# Tuning a minibinder against a DUF6429 protein

How do you cover a patch of leucines, isoleucines and aromatic rings while also accommodating the charged side chains and backbone groups around it? That was the problem posed by this largely helical site on a DUF6429 domain-containing protein from Pseudomonadota. All structures and binding changes here were predicted by computation, not observed in an experiment.

Target sequence: MGDPEIDVDLIDEAVLALMFLTLQREDRQLPIWRAWKSFDWAAMGRLHEKDLILDPVGKAKSVVITEEGRRRSEAAFYRLFACREESQATSEG

Starting binder, 86 residues: GGSITLRFKSEEDREKFYEKLEKFQKLLIAALKSPKSNPEQNKQVVEAIADLASVAKAAAEDKEEADEFAKALKSFVKAIEKAAKQ

Modelled complex:
């Protein structure tokens, strides 16, 4: 198998969902959110290209997440990782 | 409106949680990149989630927030275990 098929969109969504777990308000008075950035580097680059996080390159151990990134990180977390009984309602049986 | 925002007792406890999260993420990404289901990889992912939940409960300042977080992770573990049994 020298030609793996990799679903990078799923990887990026999984990383974004995990970033939700690390969200921290930088300051109570500023609407700035940060997330831990020690995740898959390729995924972080793609998330930046999608304007979901700001530039992850640098010395800081966290990255600024955009408002859209924050909203999508929550949605991704509940869709992919958290299975409340109600959250599975979109699964047609 | 669930915001799962954990407050940690100390920076040291937060670092321990992030170390477990980094390990979990690496195992999850490796499993997602594999074209074949691998029981050993799936077991490692499940164990990493259990470790993450345990660290969150020990490290979090608010026990009820940590318990809600752990419940969310338990549901995910069950989904992974079912998918691994294909």
């Amino acid at each position: 198998m020298g030609d793996p098929e990799i679903d990078v969109d799923l990887i990026d969504e999984a990383v974004l969902a995990l970033m939700f777990l690390t969200l921290q308000r930088e300051d109570r008075q500023l609407p700035i959110w940060r997330a831990w950035k020690s995740f898959d580097w390729a995924a972080m680059g793609r998330l930046h290209e999608k304007d979901l996080i700001l530039d992850p390159v640098g010395k800081a151990k966290s990255v600024v997440i955009t408002e859209e990134g924050r909203r999508r990180s929550e949605a991704a977390f509940y869709r992919l990782f958290a299975c409340r009984e109600e959250s599975q309602a979109t699964s047609e049986g | 409106g669930g915001s799962i925002t954990l407050r940690f007792k100390s920076e040291e406890d937060r670092e321990k949680f992030y170390e477990k999260l980094e390990k979990f993420q690496k195992l999850l990404i490796a499993a997602l990149k594999s074209p074949k289901s691998n029981p050993e990889q799936n077991k490692q992912v499940v164990e990493a989630i259990a470790d993450l939940a345990s660290v969150a409960k020990a490290a979090a300042e608010d026990k009820e927030e940590a318990d809600e977080f752990a419940k969310a992770l338990k549901s995910f573990v069950k989904a992974i275990e079912k998918a691994a049994k294909q």

Each mutant was built on the best binder so far, called the working design. Mutated residues are always the binder's.

## 1. Ser3 and Gln25

The first mutant had tyrosine in place of Ser3 and lysine in place of Gln25. Ser3, in the N-terminal loop, grazed target Phe20 and Tyr78. Gln25, in helix 1, lay against target Leu18 and Phe39 and hydrogen-bonded to the Asp40 backbone.

Predicted binding was far weaker than in the starting design. The mutant could not be placed reliably, so neither mutation could be singled out.

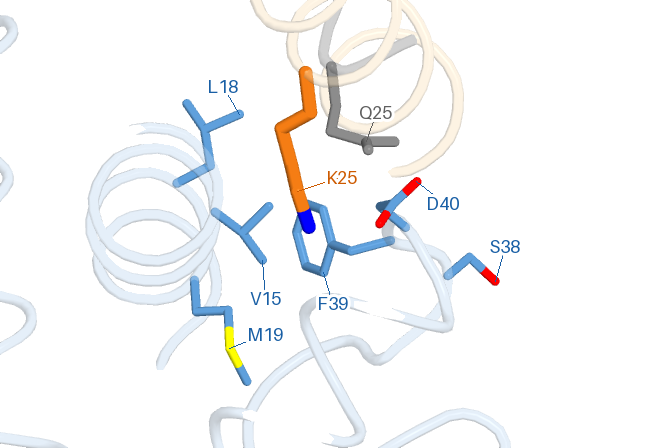
Lysine (orange) in place of Gln25 (gray), overlaid on the earlier pose, with target Leu18, Phe39 and Asp40 (blue). Only one of the repeated predictions is pictured each time, with dashes for its possible hydrogen bonds; only those that persist from model to model count as bonds in the text.

## 2. Gly2 and Phe24

Tryptophan went in place of Gly2, a loop residue without a steady partner, and leucine in place of Phe24, which met target Leu18 from helix 1.

Incorporating both was predicted to reduce affinity, and no dependable pose emerged. Either the lost ring or the added bulk could have been responsible.

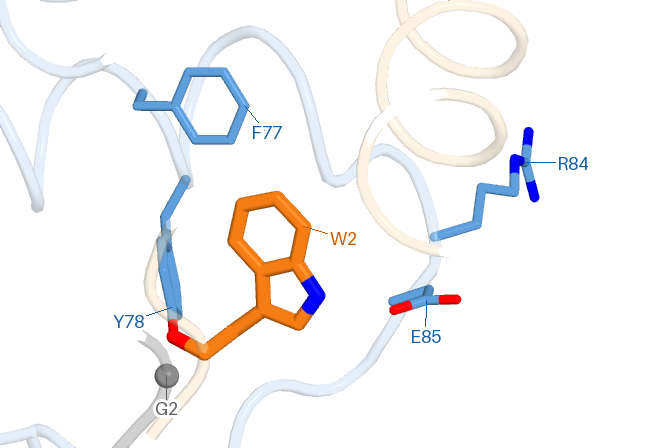
Tryptophan in place of Gly2, with target Phe77 and Tyr78.

## 3. Ile29 and Phe76

This mutant carried glutamine in place of Ile29 and tyrosine in place of Phe76. Ile29, in helix 1, touched target Ile11. Phe76, in helix 3, rested on target Leu80 and Phe81 and shared a backbone hydrogen bond with the latter.

Modelled recognition of the target was far poorer, with the binding geometry uncertain. Both mutations brought polar groups to hydrophobic contacts, where shedding water may have been costly.

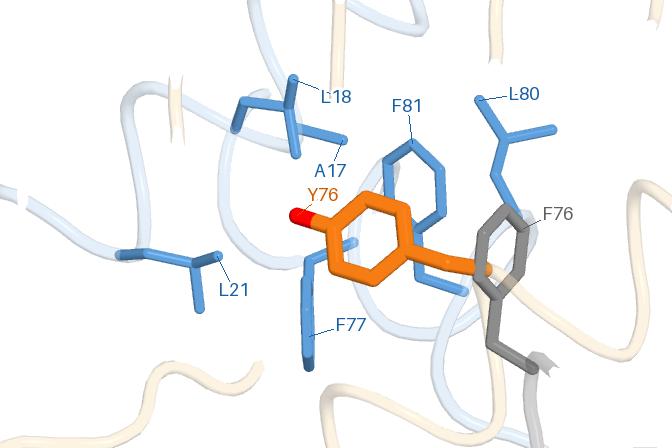
Tyrosine in place of Phe76, overlaid on the earlier pose, with target Leu80 and Phe81.

## 4. Thr5

Asparagine went in place of Thr5, a loop residue that brushed target Leu23.

Computed affinity turned out about the same, and the mutation was not kept. Asparagine brushed the same leucine, suggesting that this contact contributed little.

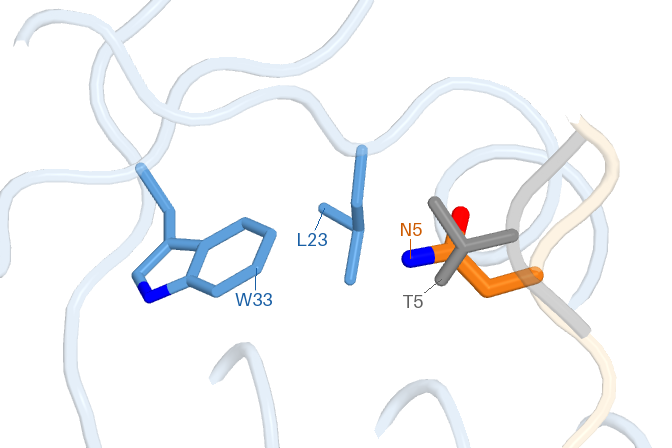
Asparagine in place of Thr5, with target Leu23 and Trp33.

## 5. Glu22 and Leu32

Helix 1 received isoleucine in place of Glu22, which just reached target Ser38, and tyrosine in place of Leu32, which sat against target Leu10 and Ile11.

The model put affinity far lower than before and offered no trustworthy pose. Tyrosine may have been too large for that aliphatic contact, though losing the glutamate could also have mattered.

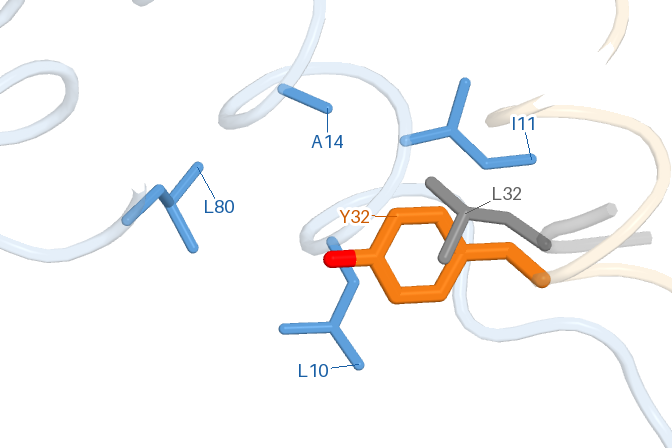
Tyrosine in place of Leu32, with target Leu10 and Ile11.

## 6. Ala72

Serine went in place of Ala72, which touched target Phe77 from helix 3.

Predicted binding was roughly preserved, and the working design kept alanine. Serine made the same contact, probably because it is nearly as small.

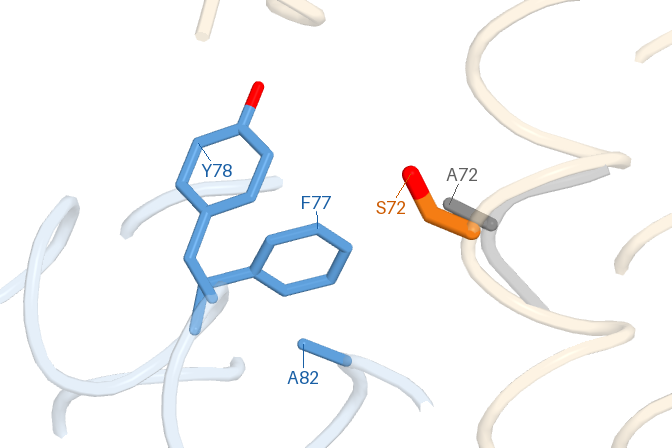
Serine in place of Ala72, with target Phe77, Tyr78 and Ala82.

## 7. Gly2

This mutant had proline in place of Gly2, which made no lasting target contact.

Modelled binding was about as strong as in the working design, so glycine stayed. Proline found no partner either, and stiffening the backbone here apparently mattered little.

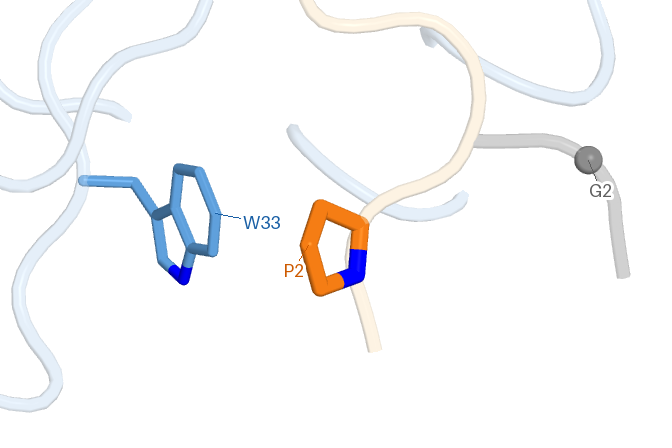
Proline in place of Gly2, with the old binder overlaid on the new pose and target Trp33 shown.

## 8. Ile4 and Glu22

Valine in place of Ile4 came with isoleucine in place of Glu22. From the loop, Ile4 nestled among target Phe20, Phe77 and Tyr78, while Glu22 skimmed target Ser38.

The pair was predicted to cut affinity sharply, leaving the pose unresolved. Valine may have underfilled the aromatic cluster, but Ile22 was also present in mutant 5 and remained a suspect.

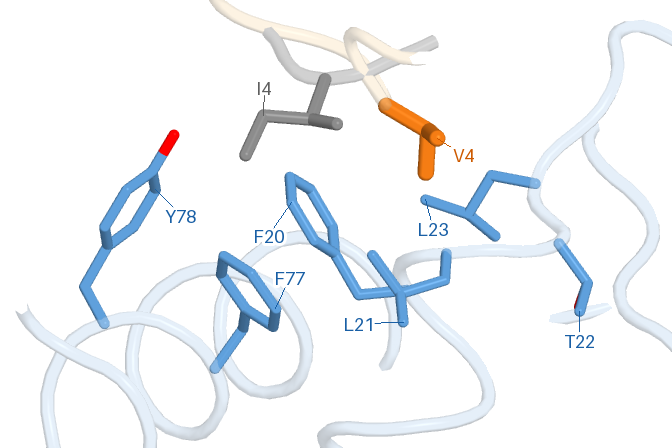
Valine in place of Ile4, with target Phe20, Phe77 and Tyr78.

## 9. Ile4 and Glu15

Arginine went in place of both Ile4, in that aromatic cluster, and Glu15, a helix 1 residue in slight contact with target Lys61.

Predicted recognition was far poorer, and no credible complex formed. A charge among the rings was a plausible cause, as was repulsion from the target lysine.

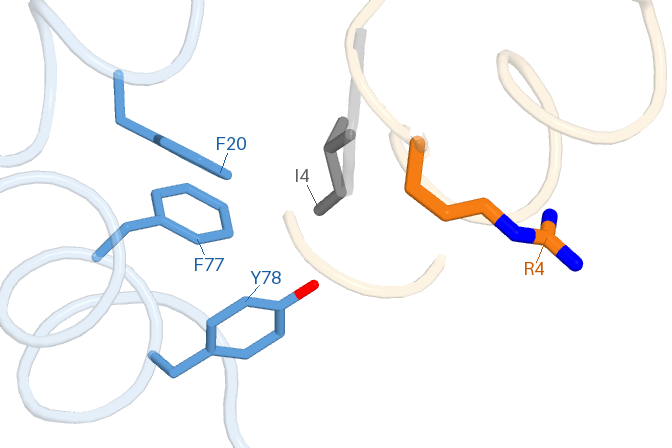
Arginine in place of Ile4, overlaid on the earlier pose, with target Phe20, Phe77 and Tyr78.

## 10. Leu6 and Ile29

Asparagine went in place of Leu6, a loop residue grazing target Gln24, and lysine in place of Ile29, which leaned on target Ile11.

Computed affinity turned out far lower, without a settled pose. As in mutant 3, a polar residue at position 29 may have suited the target isoleucine badly, but neither was tested alone.

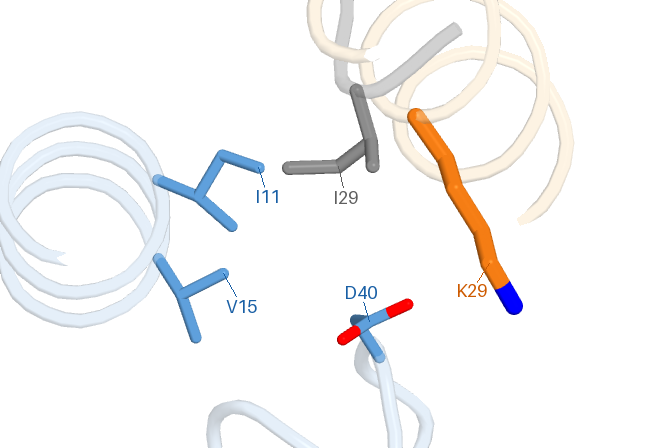
Lysine in place of Ile29, overlaid on the earlier pose, with target Ile11, Val15 and Asp40.

## 11. Ala79

Helix 3 received arginine in place of Ala79, which had no steady hold on the target.

The model suggested higher affinity than before, and this became the working design. The new arginine hydrogen-bonded to the backbone of target Arg79 and Leu80. Carbonyls near the end of a helix often lack partners, which probably made a long, positively charged donor useful.

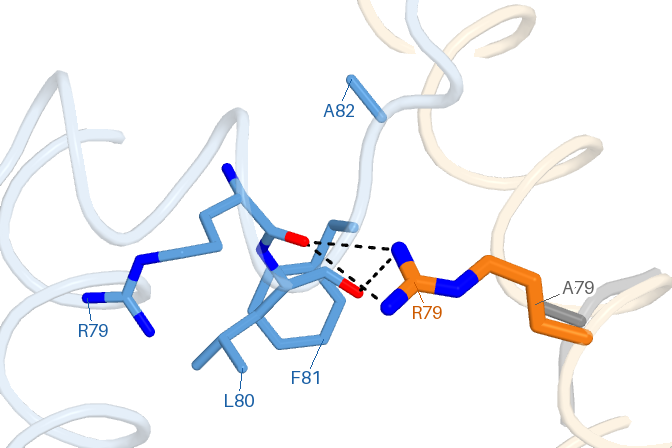
Arginine in place of binder Ala79, with target Arg79, Leu80 and Phe81.

## 12. Ser75 and Arg79

Glycine went in place of Ser75, which touched target Cys83 from helix 3, and lysine in place of the binder's backbone-bonding Arg79.

Predicted binding was essentially preserved, and neither mutation was adopted. Lysine bonded to the backbone of target Leu80 and Ala82 and lay against Cys83, while glycine only skimmed target Phe81 and Cys83. Lysine seemed able to do a similar job to arginine.

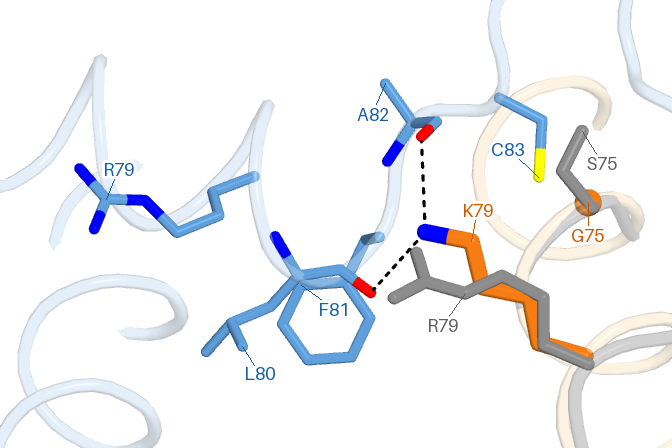
Lysine in place of binder Arg79 and glycine in place of Ser75, with target Leu80, Ala82 and Cys83.

## 13. Arg14 and Gln25

Helix 1 took lysine in place of Arg14, which lacked a regular target partner, and leucine in place of Gln25, which contacted target Leu18, Phe39 and the Asp40 backbone.

Modelled binding was far weaker than in the working design, and the placement was unreliable. Leucine's side chain cannot hydrogen-bond, a possible explanation that this double mutant could not establish.

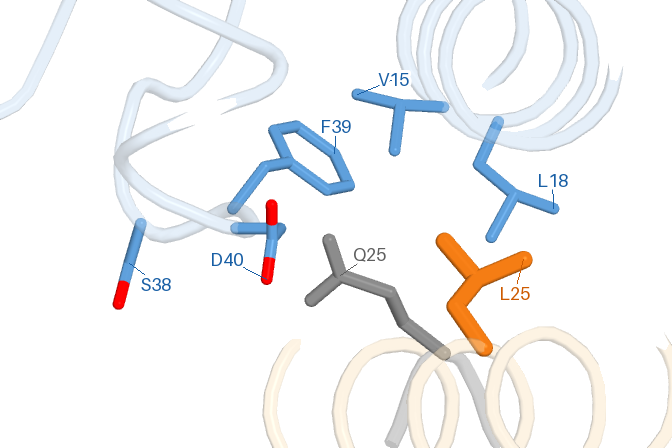
Leucine in place of Gln25, overlaid on the earlier pose, with target Leu18, Phe39 and Asp40.

## 14. Thr5 and Gln25

Isoleucine went in place of Thr5, by now resting on target Leu23, and tyrosine in place of Gln25, beside target Leu18, Phe39 and Asp40.

Together they were predicted to reduce affinity. Isoleucine met target Trp33 instead, while tyrosine touched all three of glutamine's partners and kept the backbone hydrogen bond. These contacts did not clearly explain the loss.

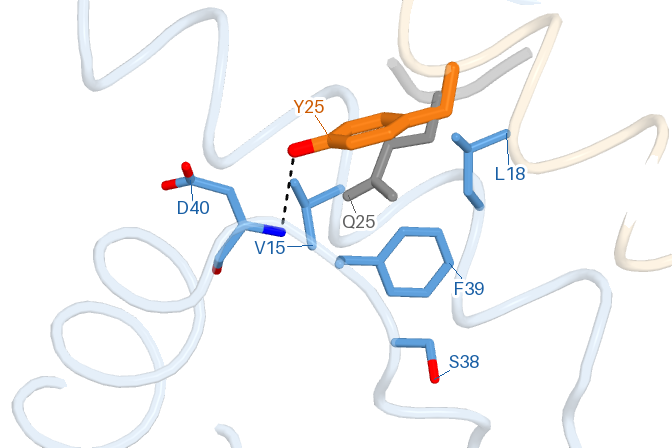
Tyrosine in place of Gln25, with target Leu18, Phe39 and Asp40.

## 15. Gly1 and Thr5

The loop received serine in place of Gly1, which had no stable contact, and asparagine in place of Thr5, which lay on target Leu23.

Predicted recognition improved, and both were carried forward. Serine stayed free and asparagine only grazed the leucine. Elsewhere, binder Ser3 gained a hydrogen bond to target Glu74, binder Ile4 a backbone hydrogen bond to target Tyr78, and binder Phe69 a contact with target Phe77. The loop may have seated better. Asparagine alone had been neutral on the starting design, so the credit could not be divided.

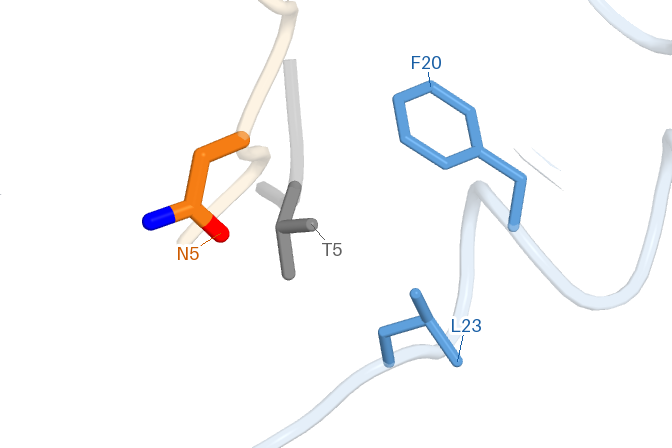
Asparagine in place of Thr5, with target Phe20 and Leu23.

## 16. Phe76

Methionine went in place of Phe76, which pressed against target Phe81.

Computed affinity turned out far lower. Methionine still reached that ring, and binder Ile4 gained contact with target Phe20, but both new loop hydrogen bonds vanished, as did binder Phe24's contact with target Phe81. The rigid phenyl ring probably braced the wider interface better than a flexible chain.

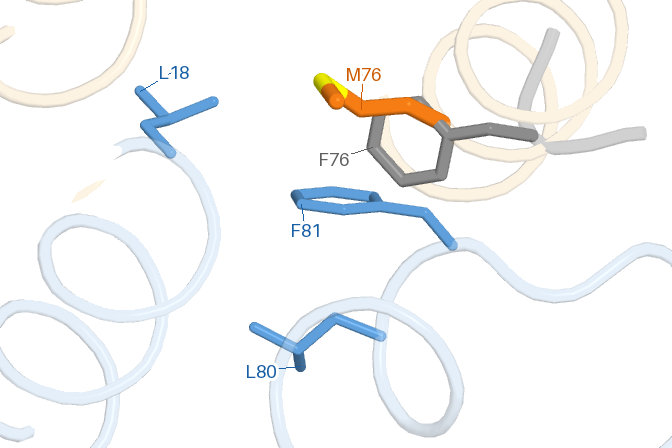
Methionine in place of Phe76, with target Leu18, Leu80 and Phe81.

## 17. Leu73 and Lys74

Helix 3 took methionine in place of Leu73 and glutamate in place of Lys74. Neither old residue consistently touched the target.

The model suggested higher affinity, and both joined the working design. Methionine reached target Phe77 and Phe81, while glutamate made no steady contact. Sulfur-containing chains fit well against aromatic rings, although a charge effect from the glutamate could not be excluded.

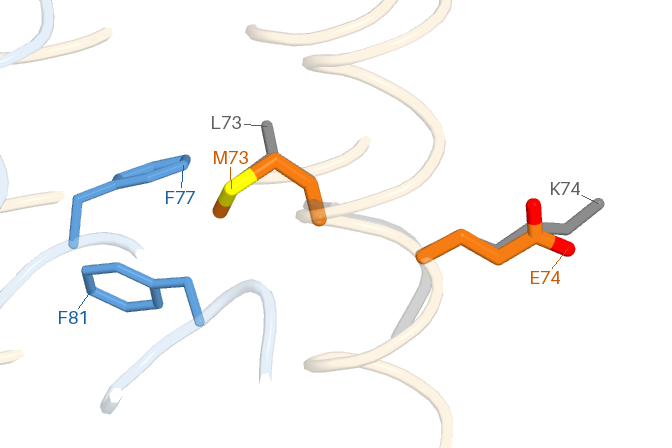
Methionine in place of Leu73 and glutamate in place of Lys74, with target Phe77 and Phe81.

## 18. Ile4 and Lys33

Threonine went in place of Ile4 and leucine in place of Lys33. Ile4 sat among target Phe20, Phe77 and Tyr78, with a backbone hydrogen bond to the tyrosine. Lys33, in helix 1, lay along target Ile6 and Ile11.

Predicted binding was severely impaired, with no convincing pose. Small, polar threonine may have matched the rings poorly, though its effect was not isolated.

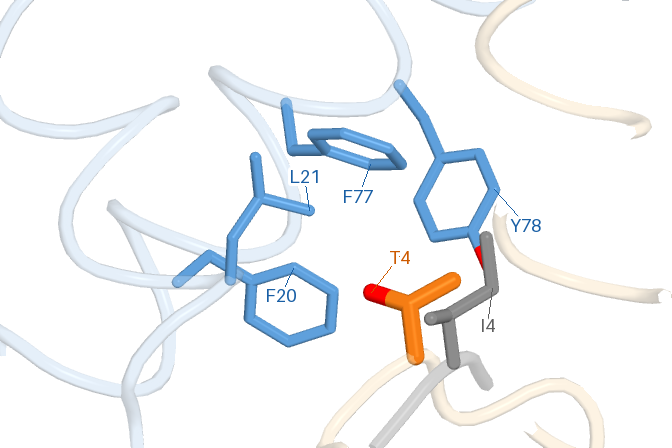
Threonine in place of Ile4, with target Phe20, Phe77 and Tyr78.

## What this target wants from a binder

Mutant 17 was the best design overall, with far better predicted binding than the start. It carried Ser1, Asn5, Met73, Glu74 and Arg79 as its mutations.

Final sequence: SGSINLRFKSEEDREKFYEKLEKFQKLLIAALKSPKSNPEQNKQVVEAIADLASVAKAAAEDKEEADEFAKAMESFVKRIEKAAKQ

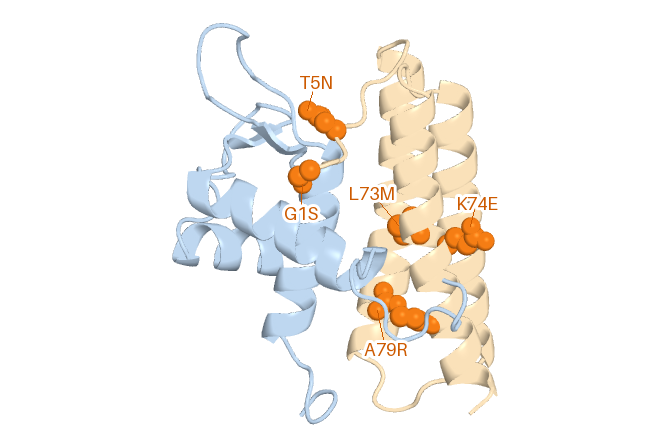
The final complex, with the target pale blue, the binder pale orange and the side chains that differ from the start as orange spheres.

The predictions favored a broad hydrophobic face. Binder Ile4 sat among target Phe20, Phe77 and Tyr78. In binder helix 1, Tyr18, Leu21, Phe24, Leu28, Ile29, Leu32 and Lys33 covered a surface including target Ile11, Leu18, Trp36 and Phe39. In helix 3, Phe69, Met73, Phe76 and a small residue at 72 gathered around target Phe77 and Phe81, with the clearest evidence for phenylalanine at 76.

They also favored donors that reached the target's backbone: glutamine at binder position 25, and arginine or possibly lysine at 79. Methionine at 76 was a change to avoid. So, more tentatively because they came in pairs, were smaller or polar residues at 4, polar ones at 29, isoleucine at 22, tyrosine at 32 or 76, and every replacement tried for Gln25.